# Mutating a minibinder against a fungal ubiquitin carboxyl-terminal hydrolase

Target, ubiquitin carboxyl-terminal hydrolase from Aspergillaceae: MEYEKHFIPLESDPQVFTSLMHNMGAPKYFKFIDIWSLEPDQLDNIRFGIQNPVEALILILPDCPAYAEKIEHGISKESILWLKQTINNACGLYAILHCVCNTLGTEEIEPGSFIDCLVKKTAADRTHYLQNSAELDTIYRNAALSGSSEPPAPESEVEHHYICLVRRSGCLYELDGDRAGPIYRCTVEDDEDTLSEKGCNILKMYMNSCPEGSFSMLALVNSS

Starting binder, 89 residues: GRIAELVEEFMREFLTEEVLEAINRSPEARSAFVRDAVDYVIELRERGELSSDGRKAMRIVFQYFDFQLARGELFSRESLREFLRRRAR

Modelled complex:
Amino acid sequence: MEYEKHFIPLESDPQVFTSLMHNMGAPKYFKFIDIWSLEPDQLDNIRFGIQNPVEALILILPDCPAYAEKIEHGISKESILWLKQTINNACGLYAILHCVCNTLGTEEIEPGSFIDCLVKKTAADRTHYLQNSAELDTIYRNAALSGSSEPPAPESEVEHHYICLVRRSGCLYELDGDRAGPIYRCTVEDDEDTLSEKGCNILKMYMNSCPEGSFSMLALVNSS
Amino acid sequence: GRIAELVEEFMREFLTEEVLEAINRSPEARSAFVRDAVDYVIELRERGELSSDGRKAMRIVFQYFDFQLARGELFSRESLREFLRRRAR
């Protein structure tokens, strides 16, 4: 896909993602954290530390066999906010927006913020808004330059894919701006969040298809 | 590269012969070691003592640990080096 607009790739650091999310209008009690292990003992530690359900997951993954598989993309009957990626190297931004825009209630979003304006638009208008927002350009550039590594040039291609898992209306959806639309994954019970056995199994499906692949996992959590 | 060097440093400091012998006695011992290692990395992060490259190196190490635990395999420096080598291909 040829892109007209190029961003500097983000470092996939929870502190960078959290700062970017806050500057776009998410409340300070939401944050991203690293998930270092999917072993049950470690997941129990996360749950003890965070008394709230895990809101969303981000998996950063290589071009692995499970990702390359053709997947049936359905248009959800639920109001899932899905963004087709039209800005090069911005996979991290799209993952953050998919997480936040499908989990926060309208009362939680800062009025007049970038996210507030984005969610109020139709799907068609969101692409234009993302392409042309000077506010986003500034917020994103500051976040991309705040990492501890030198950022690559904006025209560089990103070698990794970003997906997120969100829970909406009793279902897990996988969202990826490089795919054709939301992917329905499964139904979940009321007491199952995105880091449940079902959510972990989706992440493991990708990771097990390429055990030597470079994967990173982040969780969106509510620390209030 | 720098990431590979940091994984080697981890092996020298934390995967000594004595540690490996102890944790390889049971899957429960290996799982407990991983839990303790994750807690340590979280503490380093909170103190600002985990660099960006250190974070990337530790992700490789924990992915290796999860891979070995899922297969019921032991931890060893040799298998971690092989895991790291395959990622370079």

The site centers on target Trp36, with Asp13 and Asp34 on one side, Glu39 and Asp41 on another, and the Pro211 to Phe215 loop nearby. The binder meets it with helices 3, 4 and 5. All structures and binding effects here are model predictions, not experimental findings.

## Round 1: Phe67 to Leu

The Phe67 to Leu variant shows a predicted gain in affinity and becomes the parent sequence. In helix 4, Phe67 rests against target Pro211, while the smaller leucine only grazes it. The ring may be too bulky here, though the contacts alone do not explain the gain.

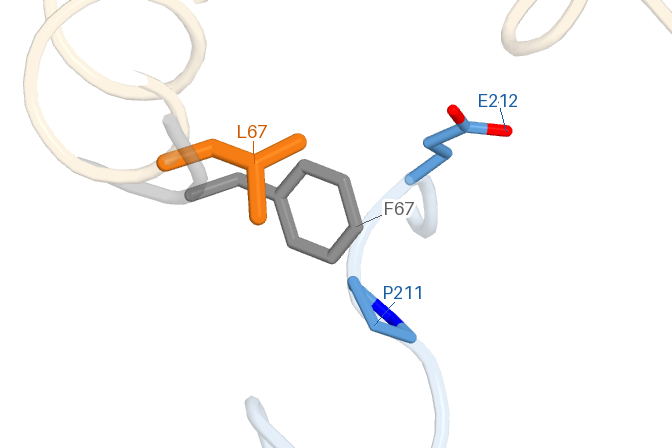
Phe67 to Leu near target Pro211 and Glu212, with the old side chain gray, the new one orange and target residues blue. In every panel, a dashed line is a polar contact in that particular model; only those that persist from model to model count as bonds in the text.

## Round 2: Arg35 to Ser, Phe83 to Asn

Arg35 to Ser with Phe83 to Asn leaves modelled binding flat against the parent sequence, which stays. In helix 3, position 35 trades packing on target Asn45 for hydrogen bonds to Gln42 and Asn45. In helix 5, position 83 gives up most of its contact with target Glu212. These changes may offset each other, or both may matter little.

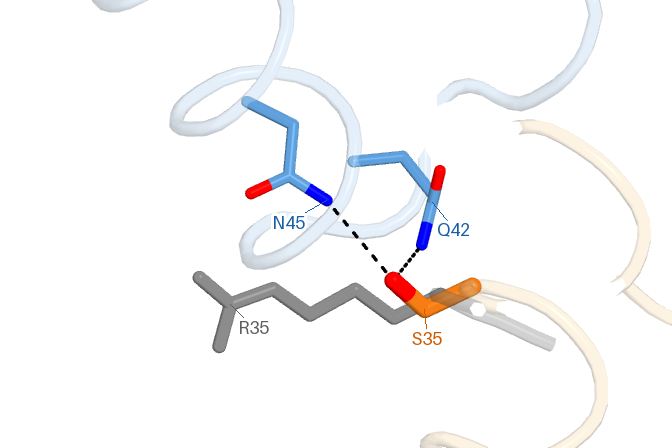
Arg35 to Ser beside target Gln42 and Asn45.

## Round 3: Ser79 to Glu

Ser79 to Glu sharply weakens predicted affinity and is dropped. Ser79, in helix 5, has no lasting contact with the target, yet the variant cannot be placed with confidence. Contacts offer no explanation; the added charge might disturb the binder's fold or its approach to an acidic site.

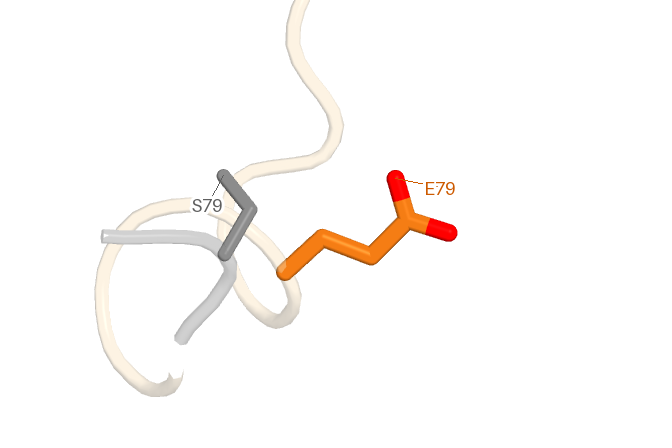
Ser79 to Glu, laid onto the earlier pose, with no target residue close enough to draw.

## Round 4: Ser31 to Gln

With Ser31 to Gln, the binder is expected to hold the target about as firmly, and the parent sequence stands. The helix 3 serine hydrogen-bonds to target Asp41, whereas the longer glutamine only brushes Glu39 and Asp41. That bond appears dispensable.

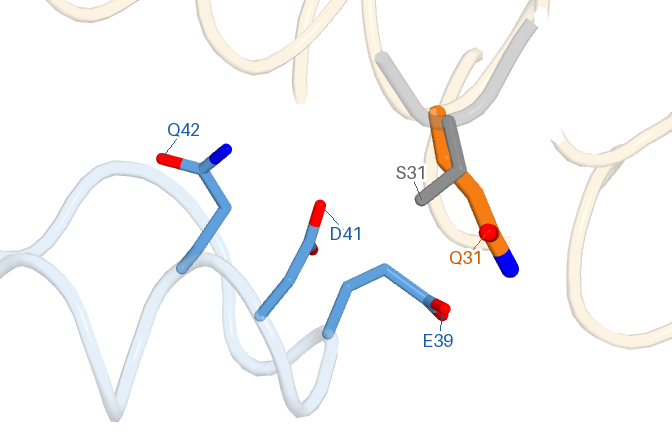
Ser31 to Gln near target Glu39, Asp41 and Gln42.

## Round 5: Arg45 to Lys, Phe62 to Tyr

The variant carrying Arg45 to Lys and Phe62 to Tyr shows no real change in computed affinity and is not kept. In helix 3, Arg45 forms salt bridges with target Asp13 and Asp34 and lies against Gln15; lysine retains only the Asp13 bridge. In helix 4, tyrosine covers target Trp36 as phenylalanine does. Both swaps preserve the basic chemistry.

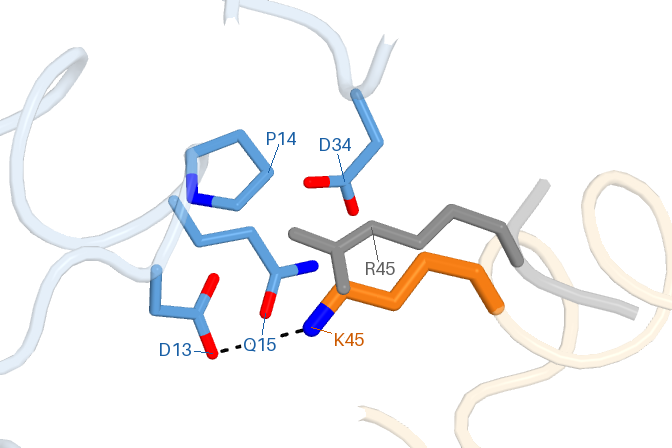
Arg45 to Lys among target Asp13, Pro14, Gln15 and Asp34.

## Round 6: Gln63 to Thr, Asp66 to Arg

Gln63 to Thr plus Asp66 to Arg sends predicted binding far below the parent sequence, and both are discarded. In helix 4, Gln63 hydrogen-bonds to the target backbone at Pro211 and Gly213, bonds the shorter threonine does not make. Arg66 takes them over and touches Met207, but abandons the aspartate's hydrogen bond to target Ser37. Helix 3 also loses contacts with target Asp41 and Asn45. Either mutation could be responsible.

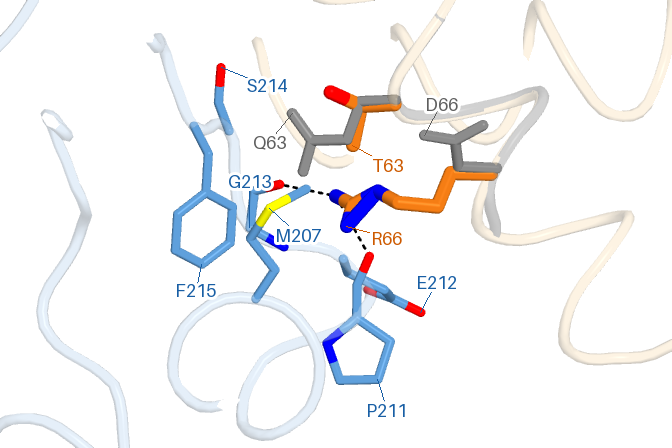
Gln63 to Thr and Asp66 to Arg near target Met207 and Pro211 to Phe215, with the old binder laid onto the new pose.

## Round 7: Met58 to Leu, Asp66 to Gln

Met58 to Leu with Asp66 to Gln weakens modelled affinity, so the parent sequence remains. Both sit in helix 4. Leucine packs against target Trp36, which methionine only skims. Glutamine removes a like-charge pairing with target Glu39 but loses the Ser37 hydrogen bond. That loss is a plausible cause, though this pair does not isolate it.

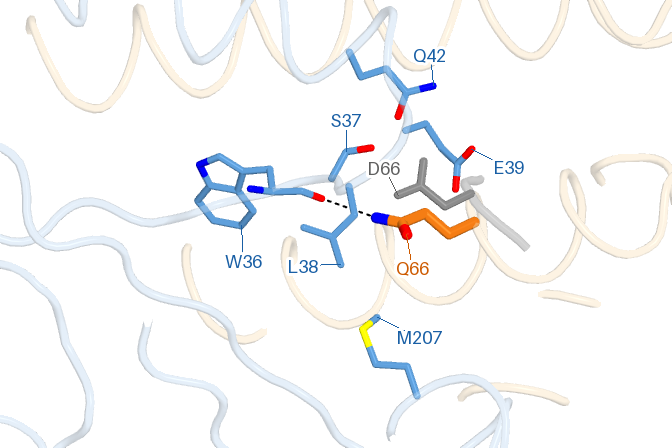
Asp66 to Gln near target Trp36, Ser37 and Glu39.

## Round 8: Val38 to His

With Val38 to His, the predicted grip on the target is about as firm, and valine stays. This helix 3 position lies against target Trp36. Histidine keeps that contact and adds Gln42, while binder Leu50 slips off Trp36. There seems to be room for a larger residue, but this polar ring brings no net benefit.

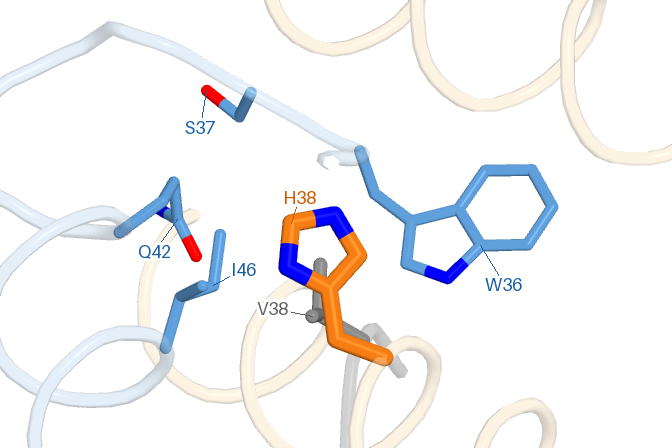
Val38 to His beside target Trp36, Ser37, Gln42 and Ile46.

## Round 9: Asp66 to Asn

The Asp66 to Asn variant shows a computed loss in affinity and is set aside. Asparagine is nearly the same size but neutral, and it keeps no stable target contact. All three replacements here lose the Ser37 bond, and this one acts alone. The carboxylate, a strong hydrogen-bond acceptor, is probably worth its proximity to target Glu39.

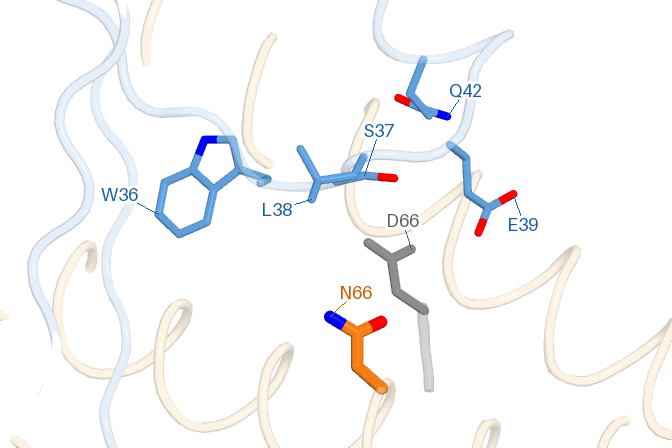
Asp66 to Asn near target Ser37, Leu38 and Glu39.

## Round 10: Arg55 to Ile, Leu69 to Val

Arg55 to Ile and Leu69 to Val, both in helix 4, leave predicted binding level with the parent sequence, which is retained. Arg55 bridges to target Asp34, bonds to the Ser12 backbone and packs against Pro14 and Trp36; isoleucine keeps only Trp36. Val69 just reaches target Glu39, where leucine has no steady contact. The pose shifts, and a new salt bridge from binder Arg30 to Glu39 may compensate.

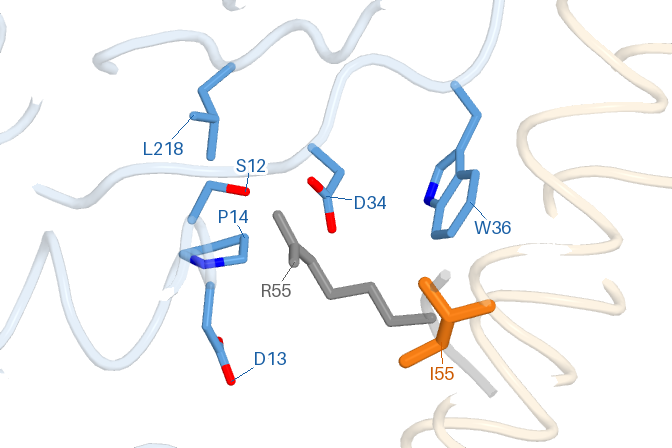
Arg55 to Ile near target Ser12, Pro14, Asp34 and Trp36.

## Round 11: Arg45 to Gln

Arg45 to Gln improves predicted affinity and enters the parent sequence. The salt bridges to target Asp13 and Asp34 give way to hydrogen bonds with Asp34 and Trp36, plus packing on the tryptophan. A shorter polar side chain that engages Trp36 seems to serve better than a long, flexible cation.

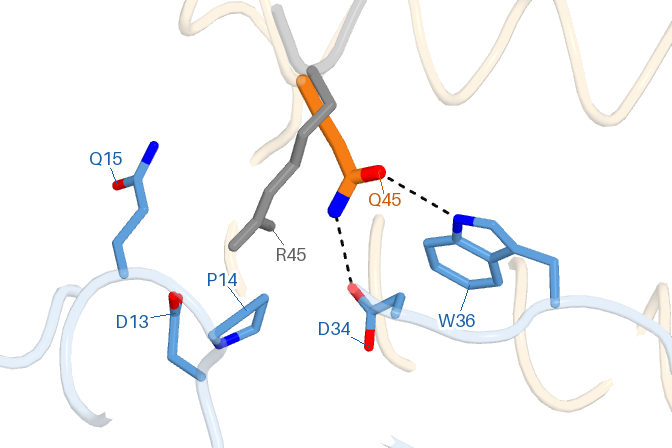
Arg45 to Gln near target Asp13, Asp34 and Trp36.

## Round 12: Ala70 to Ser

With Ala70 to Ser, the modelled hold on the target is essentially unchanged, and alanine is kept. Both residues sit in helix 4 at the fringe of target Glu39, and the added hydroxyl finds no bonding partner there.

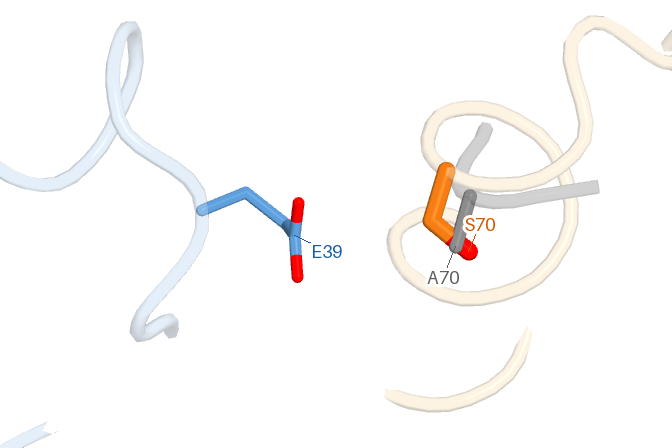
Ala70 to Ser near target Glu39.

## Round 13: Ile3 to Lys

The Ile3 to Lys variant shows no appreciable change in predicted affinity and is not carried forward. Neither side chain, in helix 1, makes lasting contact with the target.

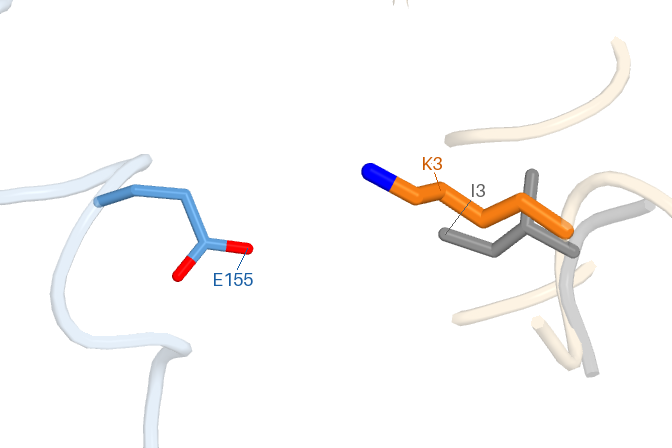
Ile3 to Lys with target Glu155.

## Round 14: Val38 to Ile, Phe62 to Val

Val38 to Ile with Phe62 to Val lifts computed binding above the parent sequence, and both are adopted. Isoleucine extends the packing at position 38 from target Trp36 to Gln42 and Ile46. Val62 largely withdraws from Trp36. The broader nonpolar contact at 38 is an attractive explanation, but the pair alone cannot establish it.

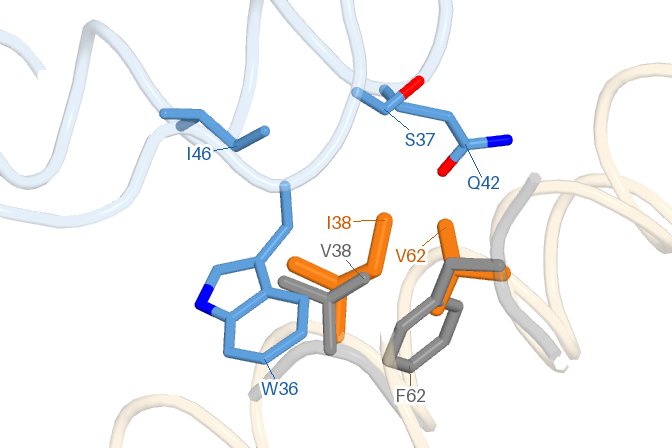
Val38 to Ile and Phe62 to Val around target Trp36, Ser37, Gln42 and Ile46.

## Round 15: Arg59 to Pro

Arg59 to Pro weakens expected affinity and is dropped. Arg59 forms a salt bridge with target Asp34, bonds to the backbone of Ile35 and Met217, and packs against Trp36 and Ser216. Proline keeps only the Trp36 contact. Lacking a backbone NH, it may also distort helix 4, where Arg55 and Gln63 lose contacts too.

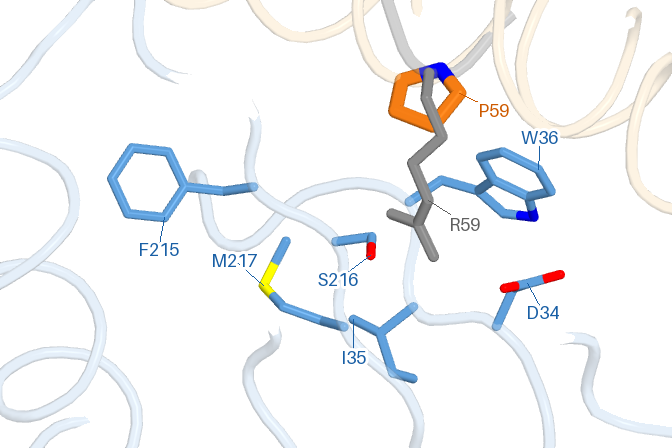
Arg59 to Pro near target Asp34, Ile35, Trp36, Ser216 and Met217.

## Round 16: Val62 to Phe

With Val62 to Phe, the binder is predicted to hold about as firmly, so valine stays. The ring regains its contact with target Trp36 to no evident benefit. Since this reverses half of round 14, Ile38 probably accounts for that gain.

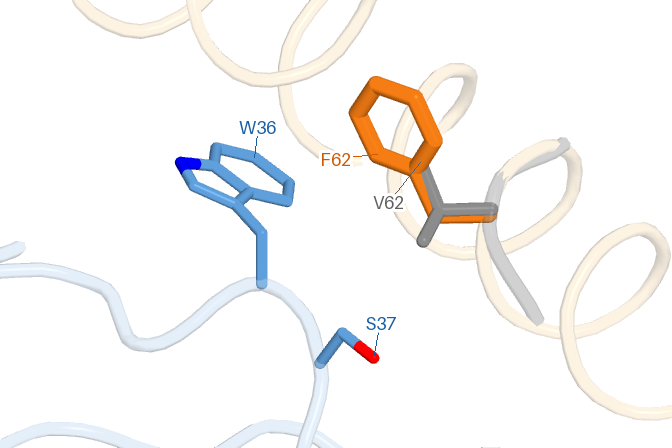
Val62 to Phe beside target Trp36 and Ser37.

## Round 17: Gln45 to Glu, Val62 to Phe

The variant combining Gln45 to Glu and Val62 to Phe shows little change in modelled affinity, and the parent sequence stands. Phe62 again lies on target Trp36. Glutamate keeps glutamine's hydrogen bond and packing with Trp36 but faces Asp34 with a like charge. This tolerance suggests that engaging Trp36 matters more than charge at position 45.

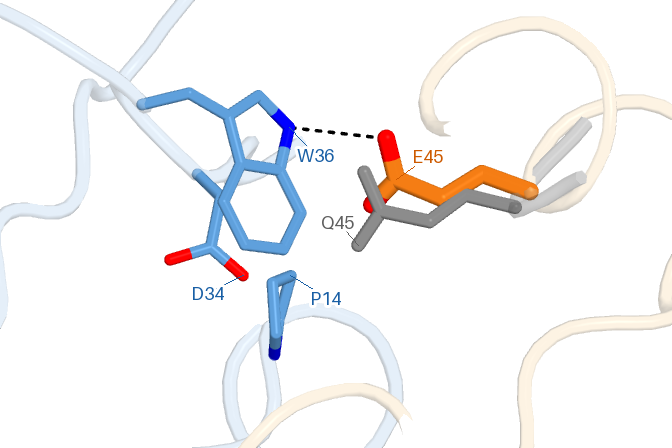
Gln45 to Glu near target Pro14, Asp34 and Trp36.

## The resulting design

The best design is the round 14 sequence, carrying Val38 to Ile, Arg45 to Gln, Phe62 to Val and Phe67 to Leu. It is predicted to bind far better than the starting binder, with a confidently modelled interface.

Final binder: GRIAELVEEFMREFLTEEVLEAINRSPEARSAFVRDAIDYVIELQERGELSSDGRKAMRIVVQYFDLQLARGELFSRESLREFLRRRAR

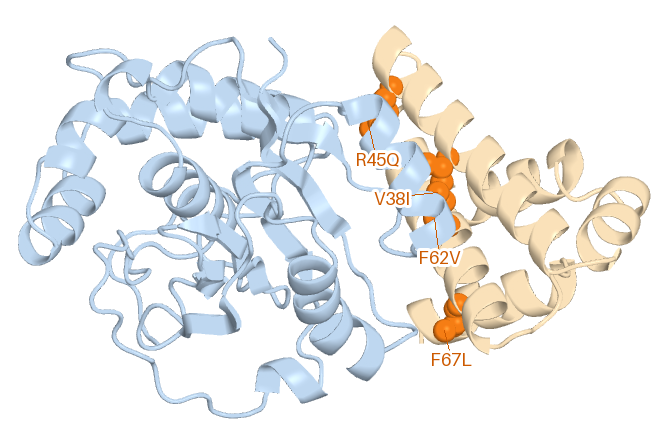
The whole final complex, with the target pale blue, the binder pale orange and side chains that differ from the start as orange spheres.

## What this target wants

The predictions favor a binder that surrounds target Trp36, here with Ile38, Val41, Ile42, Gln45, Leu50, Arg55, Met58 and Arg59. Position 38 does best with a branched nonpolar side chain that also reaches target Gln42 and Ile46. Position 45 favors a mid-length polar residue that hydrogen-bonds to the tryptophan, and 67 prefers leucine to phenylalanine beside target Pro211.

The predictions also support keeping Asp66 for target Ser37, Arg59 for Asp34 and the nearby backbone, and, less certainly, Gln63 for the Pro211 loop. Binder positions 3, 31, 62 and 70 tolerate the changes tried. The mutations to avoid are proline at 59, glutamate at 79, and replacing Asp66, even though it sits beside another negative charge.